Side-chain changes in a minibinder against a bacterial Hsp90 activator homologue

The target is the bacterial Activator of Hsp90 ATPase homologue 1/2-like C-terminal domain-containing protein.

Target sequence: MSNSFVYVTYIRTTPKKLWEALTAPEFNRQFFLCSYQESDWKVGSSWKLIFPDGRVADSGEILEIDPPRRLVIKWRNEWMPEIRQDGYTRCTFTIEPDGELMKLAVTHEADGPHRLIGNVAKGWPLVLASLKSLLETGKGFERPPSKA

Starting binder: GSLEVDVDIDKTGMSKKDIKMAELIALTIRFYVFFIWLAIDENAKEDKEVEIKEKTPDGKYEVDLKMLMRPNGDLEAKADLRLAKLN

Computed backbone of the complex, before any changes:
């Protein structure tokens, strides 16, 4: 059982467009498997990931925010009881220009073994591919794939 | 493992607003099943069949979700979504 996950991807976009896609609910719904984030986007504000029908999937708090470069979220799953019991994780987005591309790194970690880390290791590659598709083509993935 | 999810919406009696909400519920079911699939214990020794029959929190819709989870990580899911019957 690992306690950290890192994924790096490169997206042809601008810092402003990438930041907006990460933080605006209307863009979240287009890449984040139709889910969206709610927060006041200030250090100490609550943070939630919301299912399409309005139920809370995950929740926590904004730990750091420095637009358009860095976002750190305290993050707990709310609907899988055993994973909720493992408590909070920390998810860090870092954004760096690299020529005409934006380098996006997502680091999701816990202080010790945590069952959410294994789940996000499987989920982040899909979500981030959807984000890249949204920013480069205008369309993200509107539902999870039906087959592996 | 593979994931197959089929959600059927019985639109009988639904207004346009009802259908729009039913489509959001169907999407939520797909993501719910997707995250269950990600969490499957690949060390399990046998198939697991689960049936969940629930009303949505507002009481307006009924969902019948059937899932077959295999040790190899496959998940097959079938959901039926309809307006709840009147009391």
């Amino acid at each position: 059982m690992s306690n950290s996950f890192v994924y790096v991807t490169y997206i042809r976009t601008t810092p402003k467009k990438l930041w907006e896609a990460l933080t605006a609910p209307e863009f979240n719904r287009q890449f984040f498997l139709c889910s969206y984030q709610e927060s006041d986007w200030k250090v100490g504000s609550s943070w939630k990931l919301i299912f399409p029908d309005g139920r809370v999937a995950d929740s926590g708090e904004i730990l750091e925010i420095d637009p358009p470069r860095r976002l750190v979220i305290k993050w707990r799953n709310e609907w899988m009881p055993e994973i909720r019991q493992d408590g909070y994780t920390r998810c860090t987005f870092t954004i760096e220009p690299d020529g005409e591309l934006m380098k996006l790194a997502v680091t999701h970690e816990a202080d010790g073994p945590h069952r959410l880390i294994g789940n996000v290791a499987k989920g982040w590659p899909l979500v981030l591919a959807s984000l890249k598709s949204l920013l480069e083509t205008g369309k993200g993935f509107e539902r999870p794939p039906s087959k592996a | 493992g593979s994931l197959e999810v089929d959600v059927d919406i019985d639109k009988t009696g639904m207004s346009k607003k009802d259908i729009k909400m039913a489509e959001l519920i169907a999407l939520t079911i797909r993501f719910y099943v997707f995250f269950i699939w990600l969490a499957i214990d690949e060390n399990a020794k046998e198939d697991k069949e689960v049936e969940i029959k629930e009303k949505t929190p507002d009481g307006k819709y009924e969902v019948d979700l059937k899932m077959l989870m295999r040790p190899n990580g496959d998940l097959e899911a079938k959901a039926d979504l309809r307006l709840a019957k009147l009391n």

All structures and binding effects here are computed estimates, and it would take experiments to confirm them.

Round 1 is F35W, in the binder's first helix. According to the prediction, this variant binds better than the starting design. Phe35 rests against the target's Phe51 and Trp79, while Trp35 keeps Trp79, gives up Phe51 and reaches Gly123 in a target helix. Glycine has no side chain, so the larger ring probably fills space left open there. F35W is carried forward.

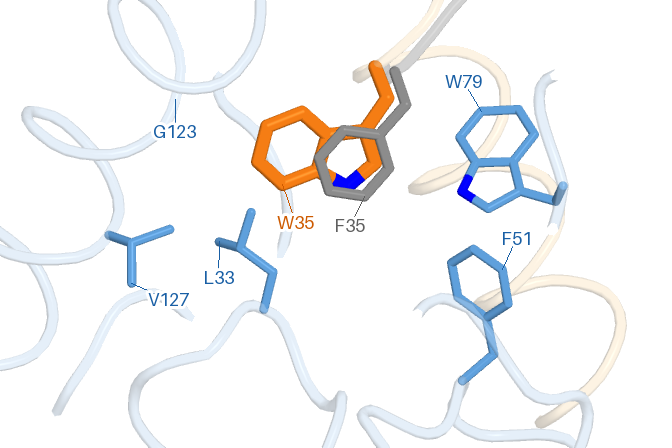
F35W, with the old side chain in gray, the new one in orange, and target residues Leu33, Phe51, Trp79, Gly123 and Val127 in blue. The close-ups each come from a single predicted structure, whose polar contacts are dashed; the text follows the consensus of the predictions, so the two can differ.

Round 2 is T28I, in the same helix. In the modelled complex, this variant binds far less favorably than the running best. Thr28 touches the target's Phe51 and hydrogen-bonds to both the backbone and side chain of its Asp53. The variant cannot be placed reliably, but the likely problem is that isoleucine has no hydroxyl to make those bonds.

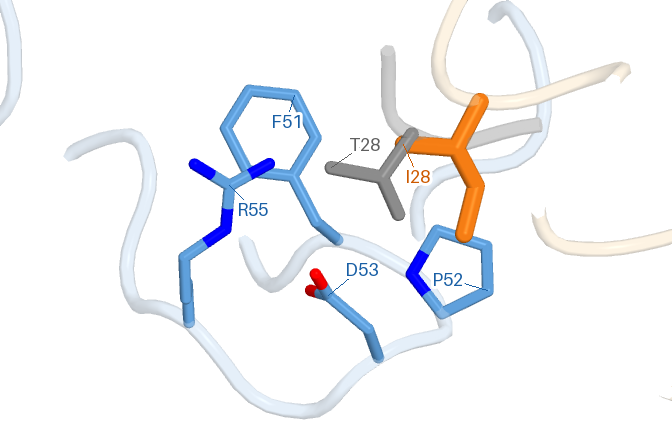
T28I beside target residues Phe51, Pro52, Asp53 and Arg55.

Round 3 is F34I. All told, this variant is predicted to bind more weakly. From the helix, Phe34 spans the target's Leu33, Leu126, Pro144 and Pro145. Ile34 reaches only Pro144, and the binder's Phe31 loses its own contact with that proline. Isoleucine seems too small to cover this hydrophobic patch, so Phe34 stays.

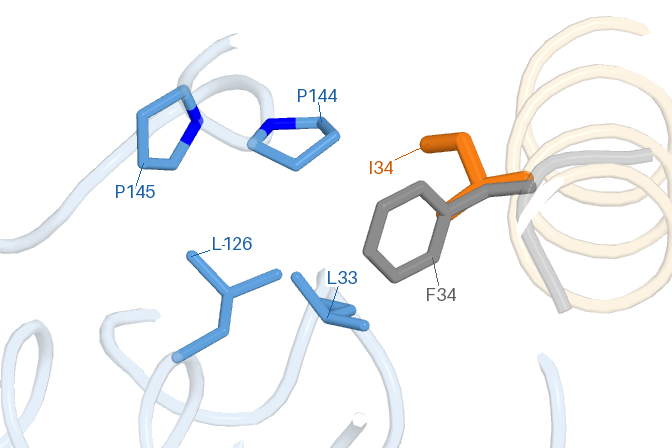
F34I among target residues Leu33, Leu126, Pro144 and Pro145.

Round 4 is W37Y, further along the helix. Against the running best, it keeps predicted affinity near baseline. Trp37 lies against the target's Lys147 and Ala148, and tyrosine retains only Ala148. The lysine contact apparently adds little, and the mutation is not kept.

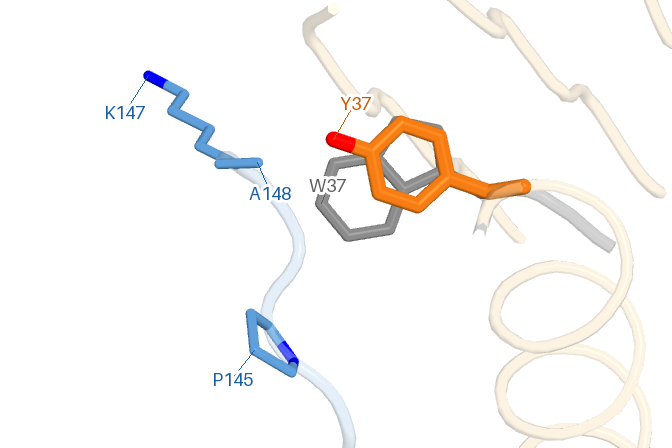
W37Y near target residues Pro145, Lys147 and Ala148.

In round 5, when you put I25P into the binder, predicted affinity falls sharply. Ile25 only grazes the target's Asp53, and the variant has no dependable bound structure to compare. Proline lacks the amide hydrogen a helix needs, so it probably distorts the binding helix itself.

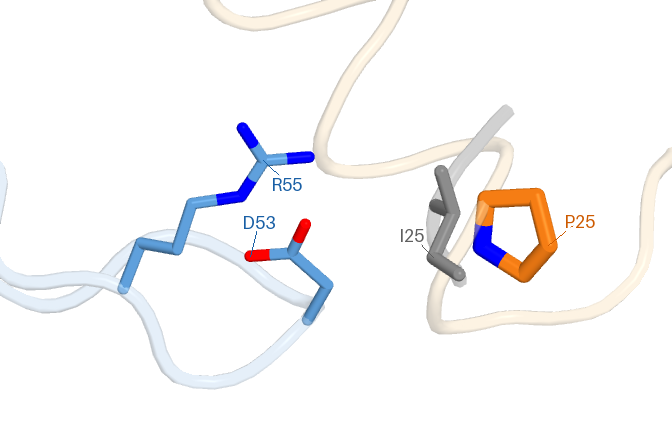
I25P, laid onto the earlier design's pose, with target residues Asp53 and Arg55.

For round 6, the model suggests that Y32F leaves affinity about where it was. Either ring at this helix position sits against the target's Trp79, which implies that the tyrosine hydroxyl contributes little. The running best is unchanged.

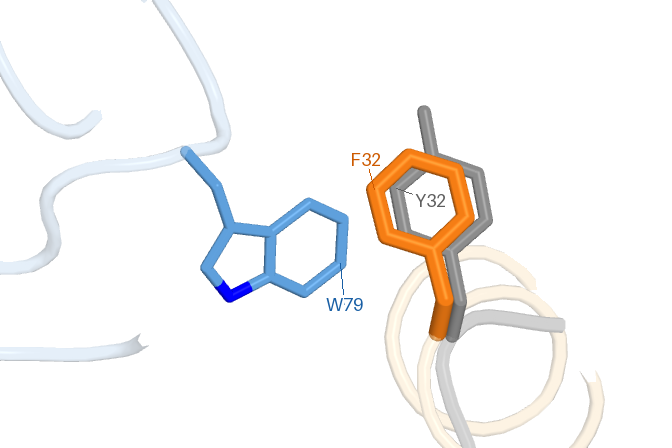
Y32F next to target residue Trp79.

Round 7 is M21H, early in the helix, and the prediction has it binding worse than the running best. Met21 just brushes the target's Asp53, while His21 makes no lasting contact. The binder also loses Leu24's contact and a Thr28 hydrogen bond with that aspartate, plus Leu27's contact with the target's Pro52. Methionine may help seat this end of the helix, and it stays.

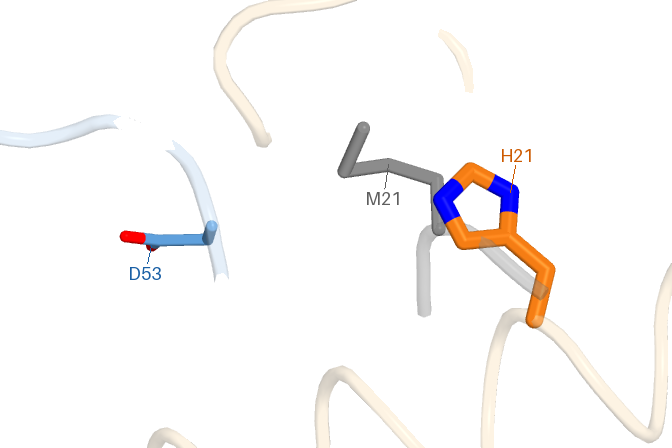
M21H near target residue Asp53.

Round 8 is Y32R. In the computed complex, this variant binds more favorably than the running best. Arg32 keeps the target's Trp79 and adds its Phe51, plausibly because a flat, cationic guanidinium group suits aromatic rings. The binder's Glu54, on the second strand, also gains a salt bridge to the target's Arg55. These gains seem to outweigh Arg32's closeness to that same positive residue and the lost contact between binder Phe31 and target Pro52. Y32R is carried forward.

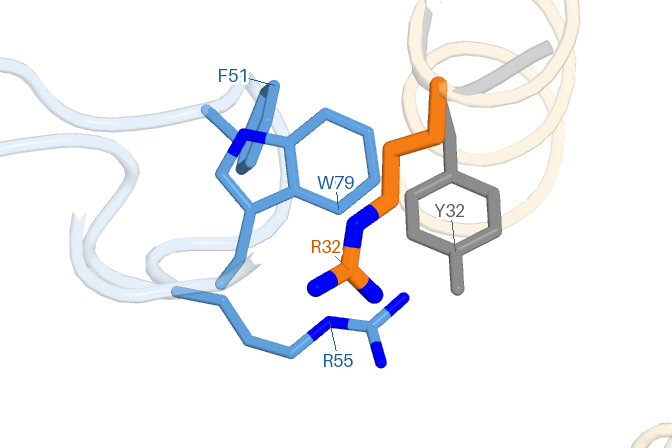
Y32R with target residues Phe51, Trp79 and Arg55.

Round 9 is R32W. On balance, this variant is expected to bind more weakly. Trp32 touches the target's Phe51, Arg55 and Trp79 without the charge repulsion, so local contacts do not explain the drop. Farther off, the binder's Gly1 and Leu3 lose backbone hydrogen bonds to the target's Ala148 and Ser146, although binder Val5 and Phe31 gain some packing. Arg32 stays.

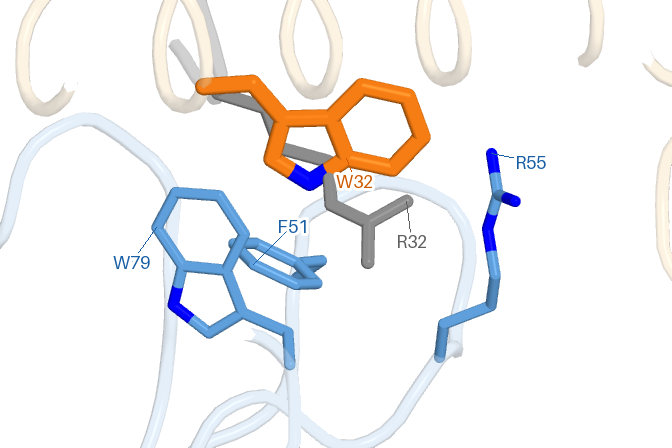
R32W with target residues Phe51, Arg55 and Trp79.

Round 10 is L27Q, which keeps computed affinity about level with the running best. Both side chains reach from the helix to the target's Cys34 and Pro52, and the binder's Phe31 regains contact with that proline. The site appears to tolerate a polar residue of similar size, but Leu27 is retained.

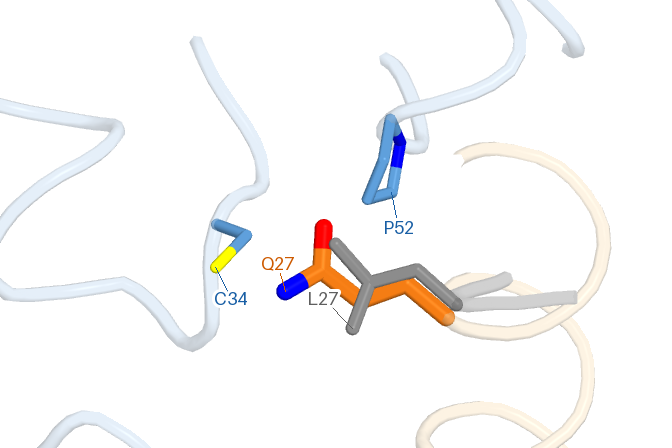
L27Q beside target residues Cys34 and Pro52.

In round 11, when you put R32H into the binder, modelled affinity falls. His32 still meets the target's Phe51 and Trp79, while the backbone bonds from binder Gly1 and Leu3 disappear again. Since tryptophan also fell short, arginine's charge or flexible reach may matter more than simply touching those rings.

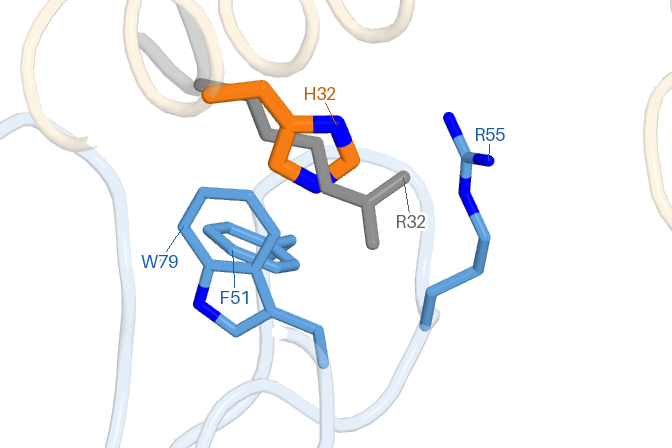
R32H with target residues Phe51, Arg55 and Trp79.

For round 12, the model suggests that T28Y leaves affinity far lower than before. Tyr28 lies across the target's Phe51, Pro52 and Asp53 but loses threonine's hydrogen bonds to Asp53, and the binder's Gly1, Leu3 and Leu24 lose contacts too. Taken with T28I, this suggests the site needs a hydroxyl close to the helix backbone, and tyrosine holds its own too far out.

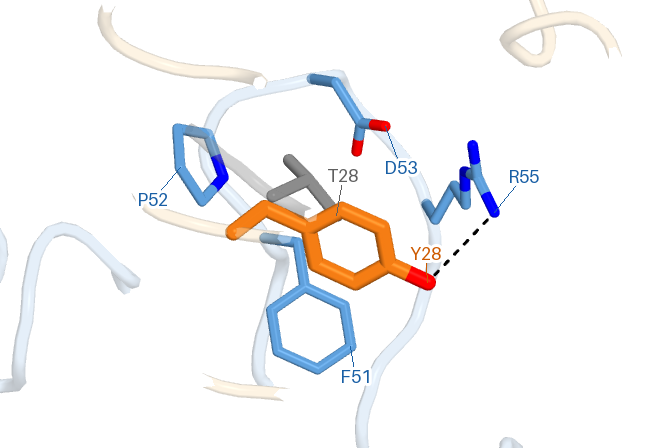
T28Y beside target residues Phe51, Pro52, Asp53 and Arg55.

Round 13 is Y61F, on the binder's third strand. According to the prediction, it binds much like the running best. Neither residue stays in touch with the target, so removing the hydroxyl presumably has little to disturb. Tyr61 remains.

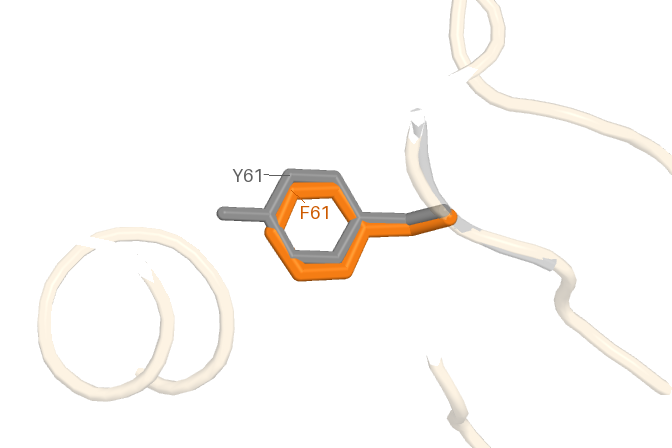
Y61F, with no target residue close enough to draw.

Round 14 is F31I, back in the helix. In the modelled complex, this variant binds more favorably than the running best. Phe31 contacts the target's Leu33, Cys34 and Pro144, whereas Ile31 keeps Pro144 and trades the others for Phe51 and Pro52. The compact, branched side chain may fit that target loop better. The backbone bonds from binder Gly1 and Leu3 are lost here too, so their loss alone is unlikely to explain the earlier drops. F31I is carried forward.

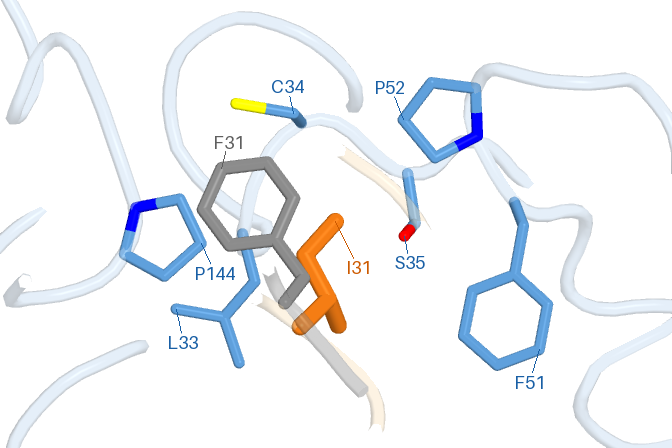
F31I among target residues Leu33, Cys34, Phe51, Pro52 and Pro144.

Round 15 is I25W. All told, this variant is predicted to bind more weakly. Ile25 now rests on the target's Asp53, and Trp25 extends to its Arg55 as well. The binder's N-terminal backbone bonds return, but its Glu54 loses the salt bridge to Arg55 and its Ile31 parts from target Pro144. The bulky ring may draw the target arginine away from its partner. Ile25 stays.

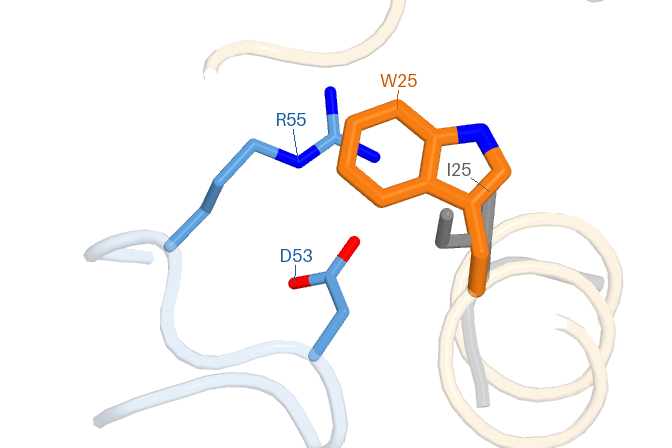
I25W near target residues Asp53 and Arg55.

Round 16 is F34W, which keeps predicted affinity close to that of the running best. Trp34 covers the target's Leu33, Leu126 and Pro145, as Phe34 does, and adds Pro144. Given the result with isoleucine, this patch seems to favor an aromatic ring, with no benefit from a larger one. Phe34 is retained.

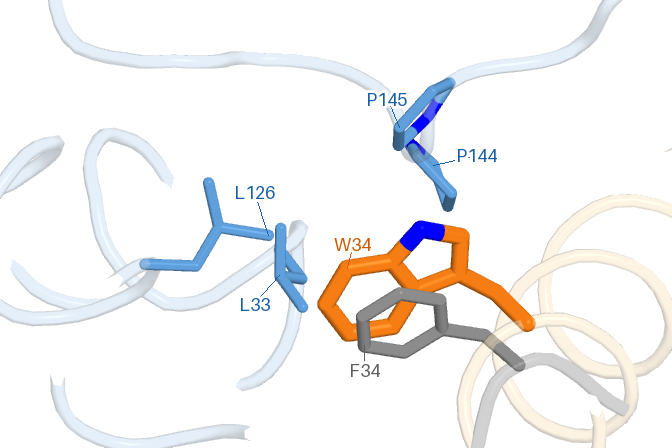
F34W among target residues Leu33, Leu126, Pro144 and Pro145.

In round 17, when you put E42L into a binder loop, computed affinity holds. Neither side chain engages the target consistently. The binder's N-terminal backbone bonds reappear and its Ile31 loses target Pro144, with no evident net effect, and the mutation is not kept.

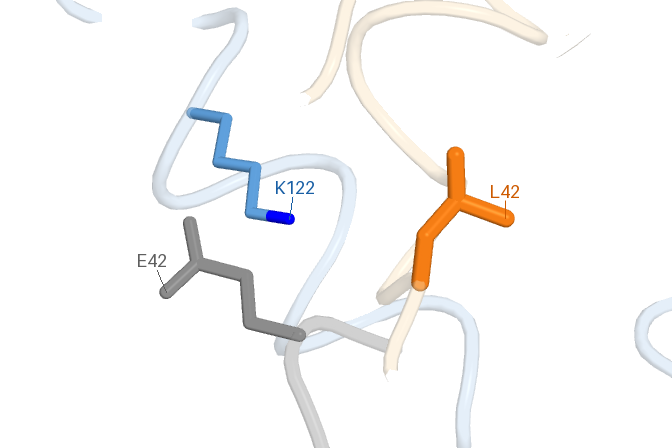
E42L with target residue Lys122.

For round 18, the model suggests that G1V leaves affinity roughly where it was. At the binder's N-terminus, Gly1 only skims the target's Ala148, while Val1 sits against it and forms a backbone hydrogen bond. Contacts between chain ends may be too mobile to add much, and Gly1 stays.

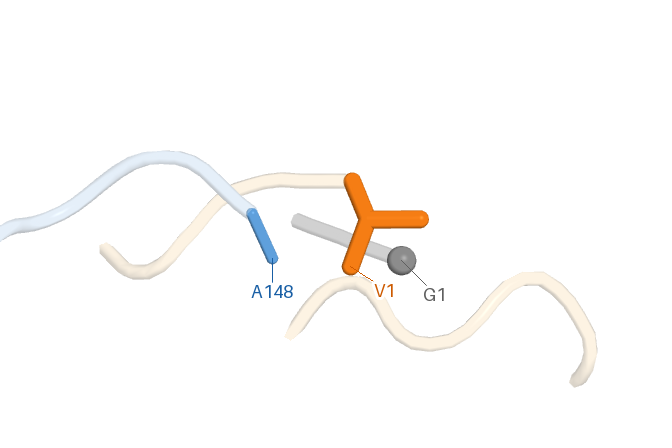
G1V next to target residue Ala148.

The best design overall carries F35W, Y32R and F31I. It is predicted to bind far better than the start, with a confidently modelled interface.

Final binder: GSLEVDVDIDKTGMSKKDIKMAELIALTIRIRVFWIWLAIDENAKEDKEVEIKEKTPDGKYEVDLKMLMRPNGDLEAKADLRLAKLN

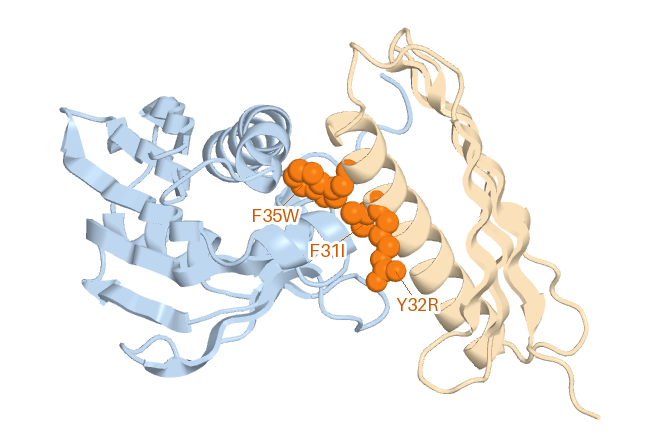
The whole final complex, with the target in pale blue, the binder in pale orange and the side chains that differ from the start as orange spheres.

For this target, the predictions favor an unbroken, largely hydrophobic helix with a small polar anchor, Thr28, hydrogen-bonded to the target's Asp53. Around it, they favor compact Ile31 against the target's Phe51, Pro52 and Pro144, and Arg32 against its Phe51 and Trp79, with binder Glu54 paired to target Arg55. Binder position 34 suits an aromatic ring over the target's Leu33, Leu126 and Pro145, and position 35 suits tryptophan, which in the final complex reaches the target's Leu33, Trp79, Asn119 and Gly123.

Binder positions 1, 27, 37, 42 and 61 tolerate the mutations tried without gaining from them. The predictions argue against giving up Thr28's hydrogen bonds or putting proline at 25 and, less severely, against histidine at 21, tryptophan at 25, isoleucine at 34, or a ring in place of Arg32.